# Mutating a minibinder against a PIN domain-containing protein

The target is a PIN domain-containing protein from the Terrabacteria group.

Target sequence: MVSVYDLKTYKPKSTDKFLFDTNILVFLYNSLNPDLNETKSEVYSNFMAEIVKSGATIYLTSLNLAEFVNVLISREYNIKKQGKDDSYQKKRDFRNSDDYTYAIEQIKPIIRRMLSTFTKLSDNFEELAIENLTNDIKIDFNDEYFNYLCNYNDIKIITDDVDYSLLNSPLEVITANKKMLI

Starting binder: SALRSASLALAYADLPLDMAIYEAKRKEYYGQGVTEENLKKIEQLSKEFKAALEEFKKEVEEEEARQ

Predicted structure:
């Protein structure tokens, strides 16, 4: 089954390899939302600082980046469609608007920062034995894919998503989610 | 190395600040306004960035002294 470590007690080593769940990255770097859970944000932020101090590697995959950017764009679309009629569509209408152009220009520096901060990781697609997913898909497909990718590369995943506990996998999970730490 | 670690720490401090500024610009763009709580958070992140920058400068100076 997955090995689950308490983020508050795990001590990063310089040889560790980490991947942050996309939702954690969005959560950590979306700090002006008044509904933000400050305690969890602080705990995950402190752990990232410990990783940096240890000299360990934090990876970024193309899927993580694509998910992150899509989350930001979807937030812009959802704000803009408020007060529009039901026919206002993301691809046909929003993507062709001046609002989209503005949002993209503000997102570009963030993308550049992520790419300079994290170490890019190739997905090793031909080695991952992804065809095994056709036998059993228990959680979101992207999370199943990350399971295979992390196992192949000996990477520990940092996430708050309890769904990773459903996997029958040698995956190592580091979390502040108490529901996973029982 | 110490210099590489300081560089990563600086980049790490920079990303949350960039995101907070992005979020503030978005709020202004939609006419929602930036609250005092938002400004306090940006100020906090700016202080953390400045601290990381000072540590990076110190490591650059120490590396140059070794050469």
């Amino acid at each position: 089954m997955v090995s689950v470590y308490d983020l508050k007690t795990y001590k990063p080593k310089s040889t560790d390899k980490f991947l942050f769940d996309t939702n954690i990255l969005v959560f950590l770097y979306n700090s002006l939302n008044p509904d933000l859970n400050e305690t969890k944000s602080e705990v995950y932020s402190n752990f990232m600082a410990e990783i940096v101090k240890s000299g360990a590697t934090i990876y970024l995959t193309s899927l993580n980046l694509a998910e992150f950017v899509n989350v930001l764009i979807s937030r812009e679309y959802n704000i803009k469609k408020q007060g529009k009629d039901d026919s206002y569509q993301k691809k046909r209408d929003f993507r062709n608007s001046d609002d989209y152009t503005y949002a993209i220009e503000q997102i570009k520096p963030i993308i550049r920062r992520m790419l300079s901060t994290f170490t890019k990781l190739s997905d090793n697609f031909e080695e991952l034995a992804i065809e095994n997913l056709t036998n059993d898909i228990k959680i979101d497909f992207n999370d199943e894919y990350f399971n295979y990718l992390c196992n192949y590369n000996d990477i520990k995943i940092i996430t708050d998503d309890v769904d990773y506990s459903l996997l029958n996998s040698p995956l190592e999970v580091i979390t502040a989610n108490k529901k996973m730490l029982i | 190395s110490a210099l590489r670690s300081a560089s990563l720490a600086l980049a790490y401090a920079d990303l949350p600040l960039d995101m907070a500024i992005y979020e503030a610009k978005r709020k202004e763009y939609y006419g929602q306004g930036v609250t005092e709580e938002n400004l306090k958070k940006i100020e906090q992140l700016s202080k953390e960035f400045k601290a990381a920058l000072e540590e990076f400068k110190k490591e650059v100076e120490e590396e140059e002294a070794r050469q």

Every structure and effect below is computed, and none has been confirmed by experiment.

## 1. What does Asp18Trp do?

Asp18, in the binder's first helix, forms a salt bridge with the target's Arg113.

Prediction: Asp18Trp is expected to reduce affinity. The mutant has no reliable placement on the target. Losing the charge pair may be costly in this setting, and the starting design remains the parent.

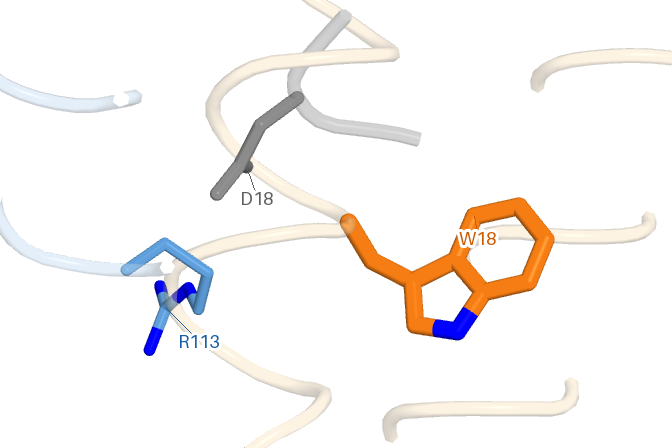
Asp18Trp overlaid on the parent's pose by target Arg113, with the old side chain gray, the new one orange and the target blue. Only one of the repeated predictions is pictured each time, with dashes for its possible hydrogen bonds; some don't hold up in repeat predictions, and the text doesn't count them.

## 2. How does Tyr12Phe + Arg26Ala fare?

Binder Tyr12 hydrogen-bonds to target Ser45 and rests against Met48, Ala49 and Val52. Binder Arg26 lies along target Glu76 and Ile79, close to the like charge of Arg75.

Prediction: The pair is expected to reduce affinity and is dropped. Its binding mode is uncertain. Losing either the tyrosine hydroxyl or the long arginine side chain could be responsible.

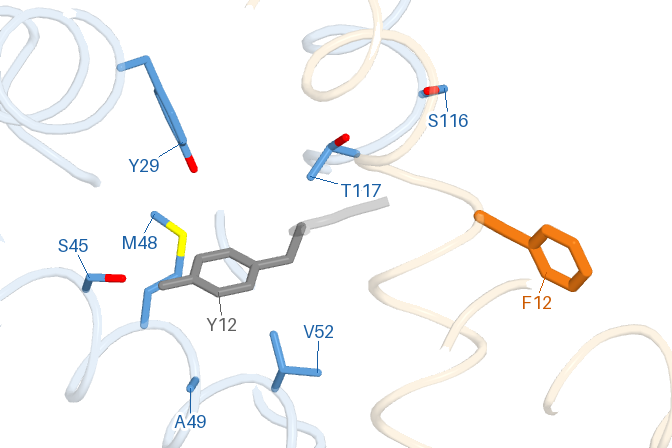
Tyr12Phe overlaid on the parent's pose near target Ser45, Met48, Ala49 and Val52.

## 3. What about Ser5Ile?

Ser5, near the binder's N-terminus, only grazes target Val52.

Prediction: Affinity is expected to stay about the same, so the parent stands. Ile5 leans on target Lys53, while binder Ala11 loses contact with target Thr117 and binder Pro16 shifts from target Tyr29 to Leu32. The gains and losses may simply cancel.

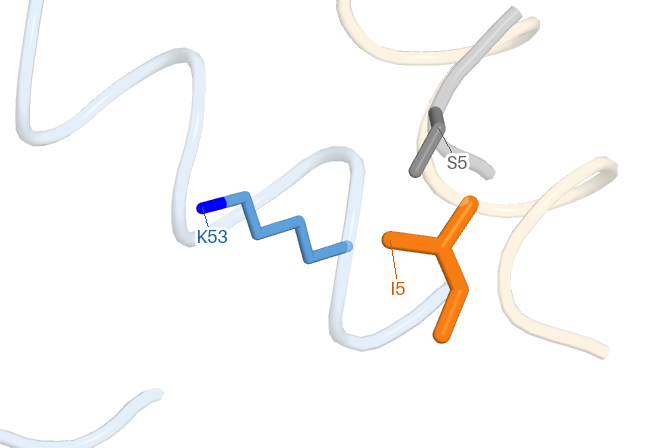
Ser5Ile beside target Lys53, with the parent overlaid on the mutant's pose.

## 4. What follows from Asp18Glu + Ile42Thr?

Binder Asp18 pairs with target Arg113, and Ile42, in the binder's second helix, touches target Leu32.

Prediction: Together they are expected to reduce affinity, and neither is kept. No dependable pose emerges. Glutamate keeps the charge but lengthens its reach, and threonine offers Leu32 less nonpolar surface, so either might contribute.

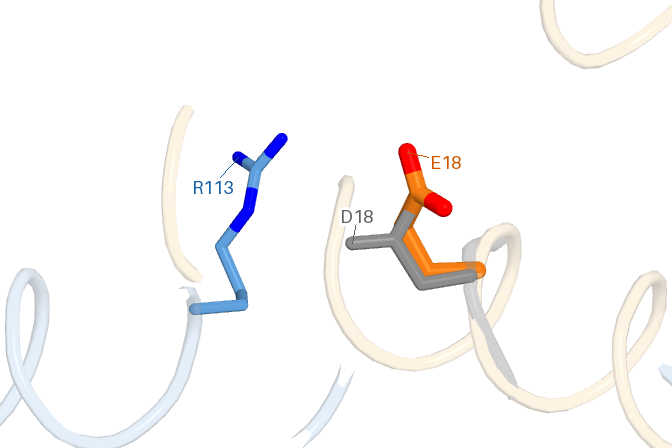
Asp18Glu next to target Arg113.

## 5. How does Ala24Leu affect binding?

Ala24, in the binder's first helix, makes only marginal contact with target Leu32.

Prediction: Ala24Leu is expected to enhance affinity, and this mutant becomes the parent. Leu24 settles against Leu32, and the backbone of binder Pro16 gains a hydrogen bond to target Ser31. Contacts with target Leu72, Thr117 and Phe118 are lost elsewhere. The leucine pairing plausibly helps here, though the wider readjustment may matter too.

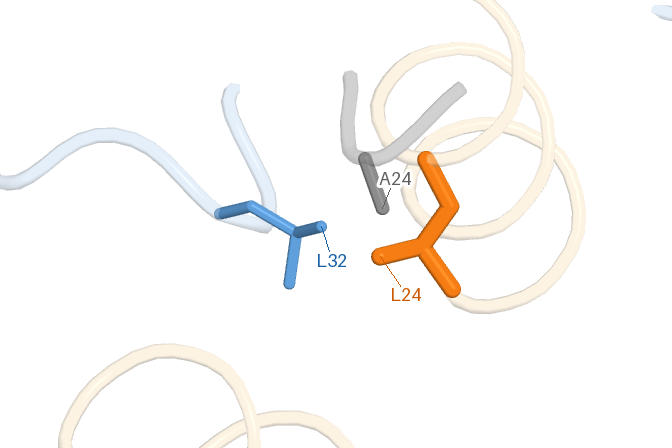
Ala24Leu beside target Leu32.

## 6. What happens with Lys25Arg?

Binder Lys25 sits just within reach of target Tyr102 and Gln106.

Prediction: Reduced affinity is expected, and the parent keeps its lysine. The mutant cannot be placed with confidence. The charge is unchanged and the old contacts were faint, so they do not explain the result.

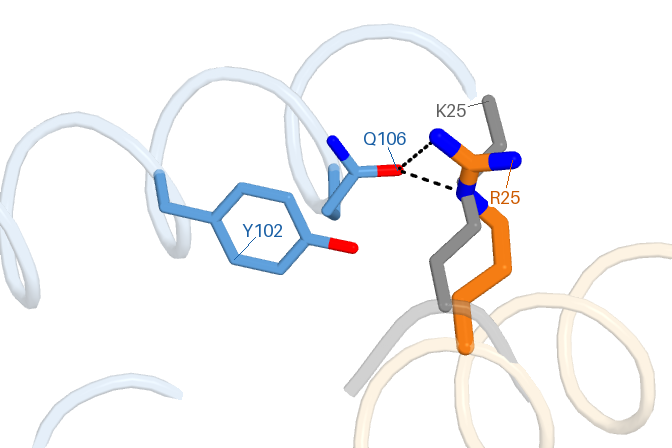
Lys25Arg near target Tyr102 and Gln106.

## 7. What is the effect of Tyr29Ile?

The binder's Tyr29, late in the first helix, hydrogen-bonds to target Asp99 and lies against both Asp99 and Tyr102.

Prediction: Tyr29Ile is expected to reduce affinity sharply and is discarded. Its pose is unresolved. Isoleucine has neither the ring nor the hydroxyl, so it probably cannot reach and bond to Asp99 as tyrosine does.

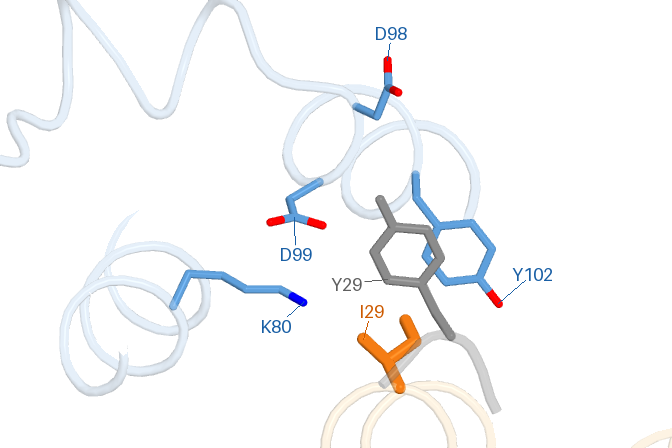
Tyr29Ile among target Lys80, Asp98, Asp99 and Tyr102.

## 8. How does Glu23Arg turn out?

In this parent, binder Glu23 hydrogen-bonds to the target's backbone at Ser31 and Leu32 and touches Leu32.

Prediction: This charge reversal is expected to reduce affinity greatly, leaving the parent in place. There is no trustworthy pose to inspect. A carboxylate can accept hydrogen bonds from backbone amides, which arginine cannot, and nearby target Arg75 may also repel the new charge.

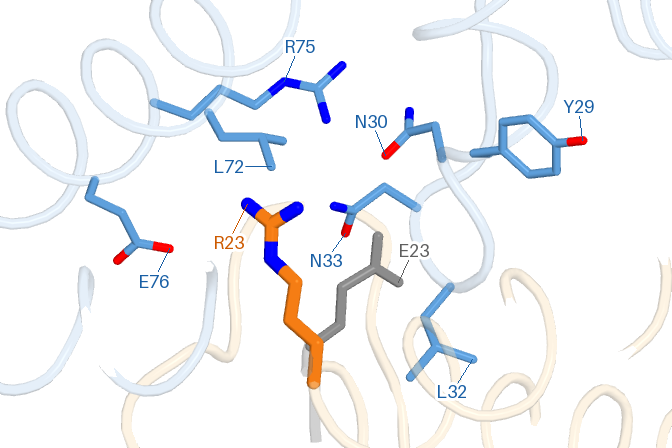
Glu23Arg overlaid on the parent's pose near target Leu32, Asn33 and Arg75.

## 9. What does Asp14Glu + Pro16Asn change?

Binder Asp14 forms a salt bridge with target Arg113. Binder Pro16 rests on target Tyr29, and its backbone bonds to Ser31.

Prediction: The double mutant is expected to reduce affinity and is set aside. Its placement is doubtful. A longer acid might fit Arg113 less well, or asparagine might offer too little nonpolar surface, but the two effects cannot be separated.

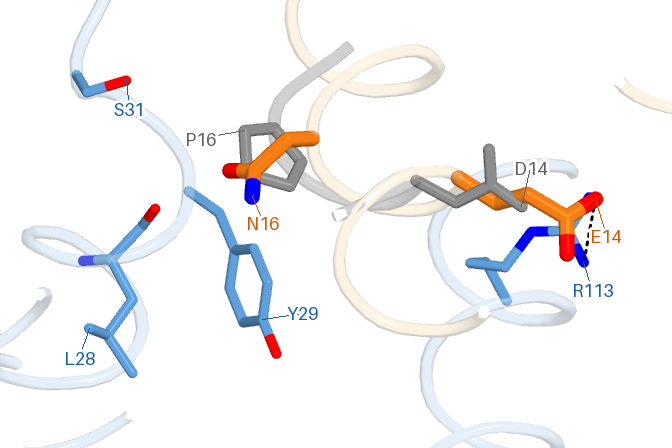
Asp14Glu + Pro16Asn near target Leu28, Tyr29, Ser31 and Arg113.

## 10. What about Asp18Lys + Lys25Arg?

Binder Asp18 still pairs with target Arg113, while binder Lys25 skims target Tyr102 and Gln106.

Prediction: These mutations are expected to reduce affinity, so both are dropped. The pose is again unreliable. Lys18 would put a positive charge beside Arg113, but Lys25Arg alone was already unfavorable in this parent, so repulsion need not be the cause.

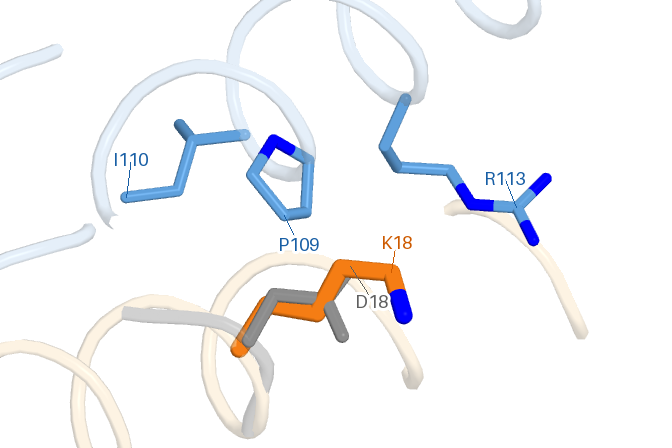
Asp18Lys near target Pro109, Ile110 and Arg113.

## 11. How does Ala11Leu + Tyr29Phe fare?

Binder Ala11 brushes target Thr117. Binder Tyr29 contacts target Tyr102 and hydrogen-bonds to Asp99.

Prediction: The pair is expected to reduce affinity steeply, and the parent is unchanged. No convincing complex is modelled. Leucine could crowd Thr117 and phenylalanine cannot hydrogen-bond to Asp99, but this mutant does not tell the two apart.

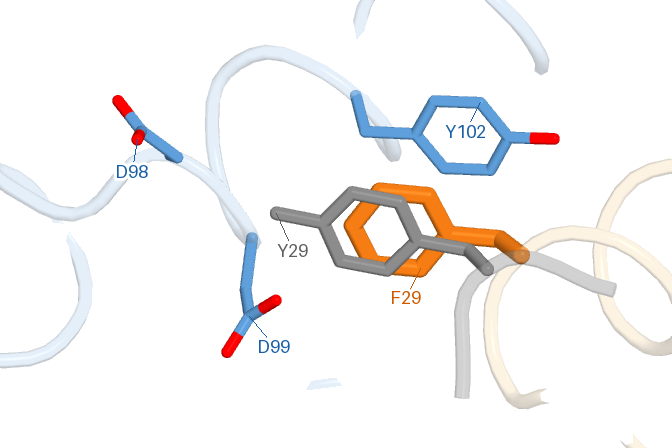
Tyr29Phe, from the double mutant, near target Asp98, Asp99 and Tyr102.

## 12. And Tyr29Phe alone?

This mutation keeps the binder's ring, which lies against target Tyr102, and removes the hydroxyl that bonds to Asp99.

Prediction: Tyr29Phe by itself is expected to reduce affinity sharply and is not kept. It too lacks a credible pose. Isoleucine and phenylalanine both fare badly here, which points to the hydrogen bond with Asp99 as the key feature. The previous mutant's drop therefore needs no contribution from Ala11Leu.

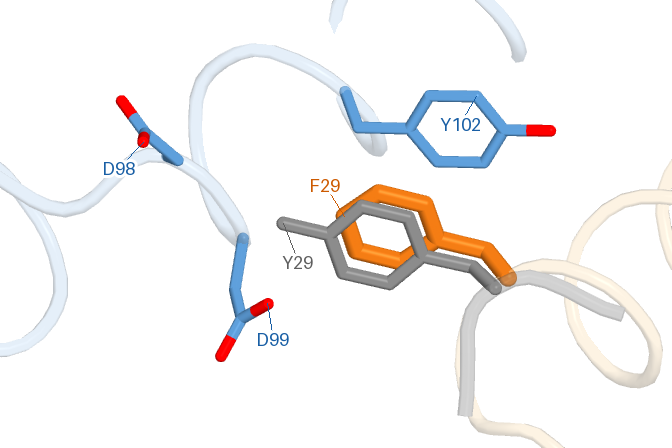
The single mutation Tyr29Phe near target Asp98, Asp99 and Tyr102.

## 13. What comes of Asp18Trp + Tyr30Asn?

Binder Asp18 has its salt bridge to target Arg113, and binder Tyr30 now just leans on target Lys80.

Prediction: The combination is expected to enhance affinity and becomes the parent, with Leu24 retained. Trp18 lies against target Pro109 and Arg113, while binder Asn30 hydrogen-bonds to target Glu76 and Lys80 and touches Ile79. Binder Met19 also reaches target Phe68.

A compact amide can both donate and accept hydrogen bonds, which probably suits this acid and base. Asp18Trp was unfavorable in the starting design, so its effect may depend on context. Neither mutation was tried alone in the Leu24 parent, so neither can take sole credit.

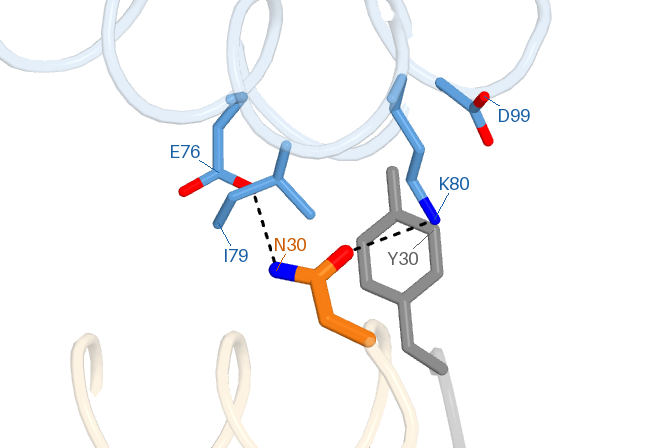
Tyr30Asn among target Glu76, Ile79, Lys80 and Asp99.

## 14. What does Leu24Ala + Lys25Arg do?

Binder Leu24 now only grazes target Leu32, and binder Lys25 remains at the fringe of target Tyr102 and Gln106.

Prediction: Enhanced affinity is expected, and both mutations join Trp18 and Asn30 in the new parent. The restored Ala24 keeps a faint contact with Leu32, and Arg25 hydrogen-bonds to Gln106. Leucine had apparently little left to offer, and arginine may now be positioned to reach a partner. Lys25Arg was unfavorable earlier, so the gain belongs to this pair in this parent.

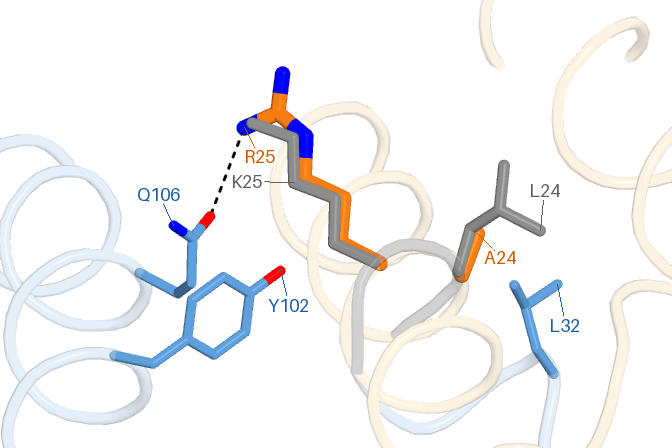
Leu24Ala + Lys25Arg near target Leu32, Tyr102 and Gln106.

## 15. How does Asp14Trp + Glu23Leu turn out?

Binder Asp14 forms a salt bridge with target Arg113. Binder Glu23 now forms one with target Arg75 and touches the target's Asn30 and Leu32.

Prediction: This mutant is expected to reduce affinity greatly and is discarded. Its pose cannot be trusted. Both charge pairs are removed at once, which probably matters, although their shares are unknown.

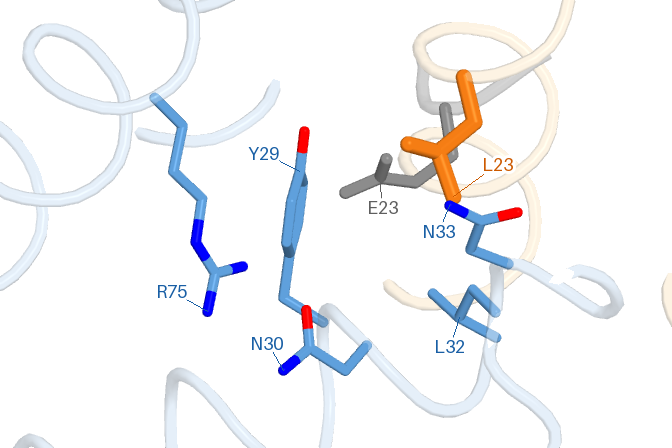
Glu23Leu near target Tyr29, Asn30, Leu32, Asn33 and Arg75.

## 16. What happens with Pro16Lys?

Pro16 sits in the middle of the binder's first helix, against the target's Tyr29.

Prediction: Pro16Lys is expected to enhance affinity greatly and is carried forward. Lys16 rests against target Leu32. Farther away, binder Arg4 gains hydrogen bonds to target Thr57 and the Gly55 backbone, and binder Ser5 bonds to the backbone of target Val52. Binder Tyr12 and Leu15 give up some contacts.

Proline disrupts helical hydrogen bonding, so replacing it may let the N-terminal end settle onto the target. Asparagine here, tried with Asp14Glu, was unfavorable, so lysine's greater helix propensity and long aliphatic stem may also count.

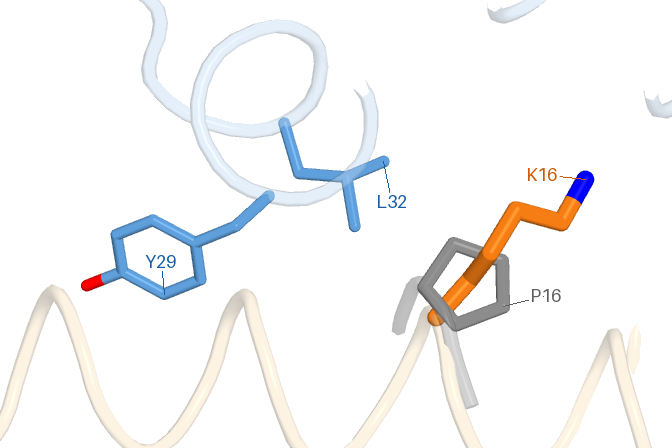
Pro16Lys beside target Tyr29 and Leu32.

## 17. What follows from Asp14Glu + Leu15Trp?

Binder Asp14 pairs with target Arg113, and binder Leu15 nestles among target Arg113, Met114 and Thr117.

Prediction: A large reduction in affinity is expected, so the parent stands. The mutant has no well-defined placement. Tryptophan may be too bulky for leucine's niche, but Asp14Glu has now appeared in two unfavorable pairs and could contribute.

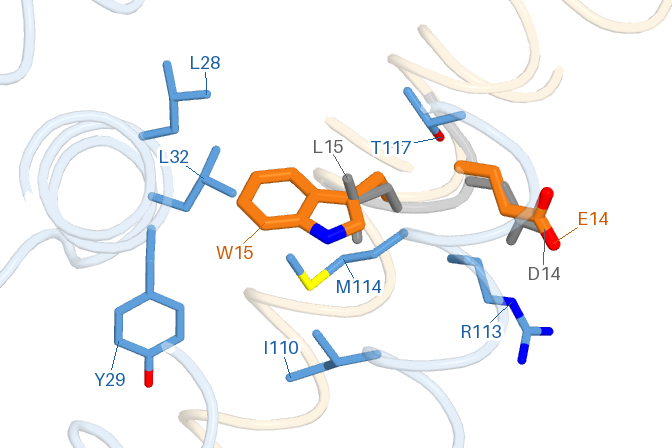
Asp14Glu + Leu15Trp overlaid on the parent's pose near target Arg113, Met114 and Thr117.

## 18. What is the effect of Asn38Ala?

Asn38, in the binder's second helix, lightly touches the target loop at Asn33 and Pro34.

Prediction: Affinity is expected to remain about the same, and the mutation is not adopted. Ala38 still skims Pro34, and binder Thr35 gains a hydrogen bond to target Asp35. Position 38 seems peripheral in this pose.

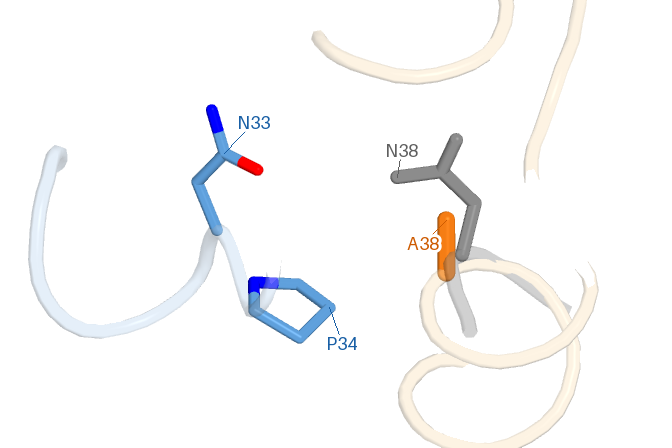
Asn38Ala beside target Asn33 and Pro34.

## What does this target want from a binder?

The best design is mutant 16, which carries Pro16Lys + Asp18Trp + Lys25Arg + Tyr30Asn. It has a confidently modelled interface and is expected to bind far more tightly than the starting design.

Final binder: SALRSASLALAYADLKLWMAIYEARRKEYNGQGVTEENLKKIEQLSKEFKAALEEFKKEVEEEEARQ

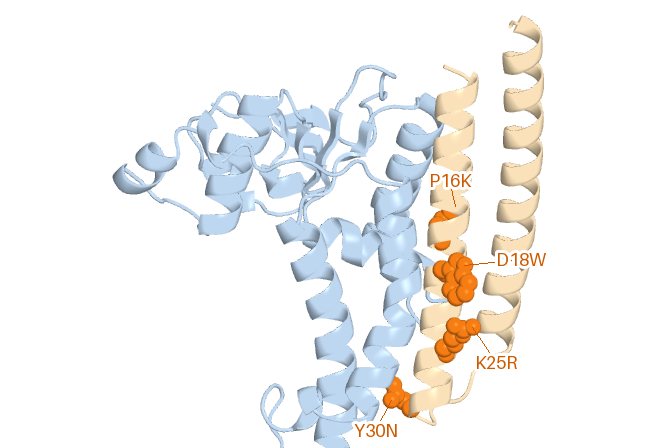
The final complex, with the target pale blue, the binder pale orange and side chains that differ from the start as orange spheres.

The predictions favor one long helix carrying nearly the whole interface. Its nonpolar face places Leu8 and Tyr12 against target Val52 and Thr117, Leu15 against Met114, and Met19 and Tyr22 against the target's Tyr29 and Ile110. Trp18 covers target Pro109 and Arg113. At binder position 16, a helix-friendly lysine beside target Leu32 is strongly preferred to proline.

Polar side chains hold both ends. The binder's Arg4 and Ser5 bond to the target between Val52 and Thr57. At the other end, binder Tyr29 needs its hydroxyl for target Asp99, Asn30 bridges target Glu76 and Lys80, Arg25 reaches Gln106, and Arg26 pairs with Glu76. In between, the predictions favor keeping binder Asp14 beside target Arg113, and binder Glu23, which finally hydrogen-bonds to the target's Tyr29 and Asn33.

The clearest changes to avoid are replacing the binder's Tyr29 with a nonpolar residue and reversing the charge at 23. Extra bulk at 15 and replacements at 12 or 14 look risky, though they were tested only in pairs. Preferences at binder positions 18, 24 and 25 appear to depend on the rest of the design, so they are worth retesting whenever the parent changes.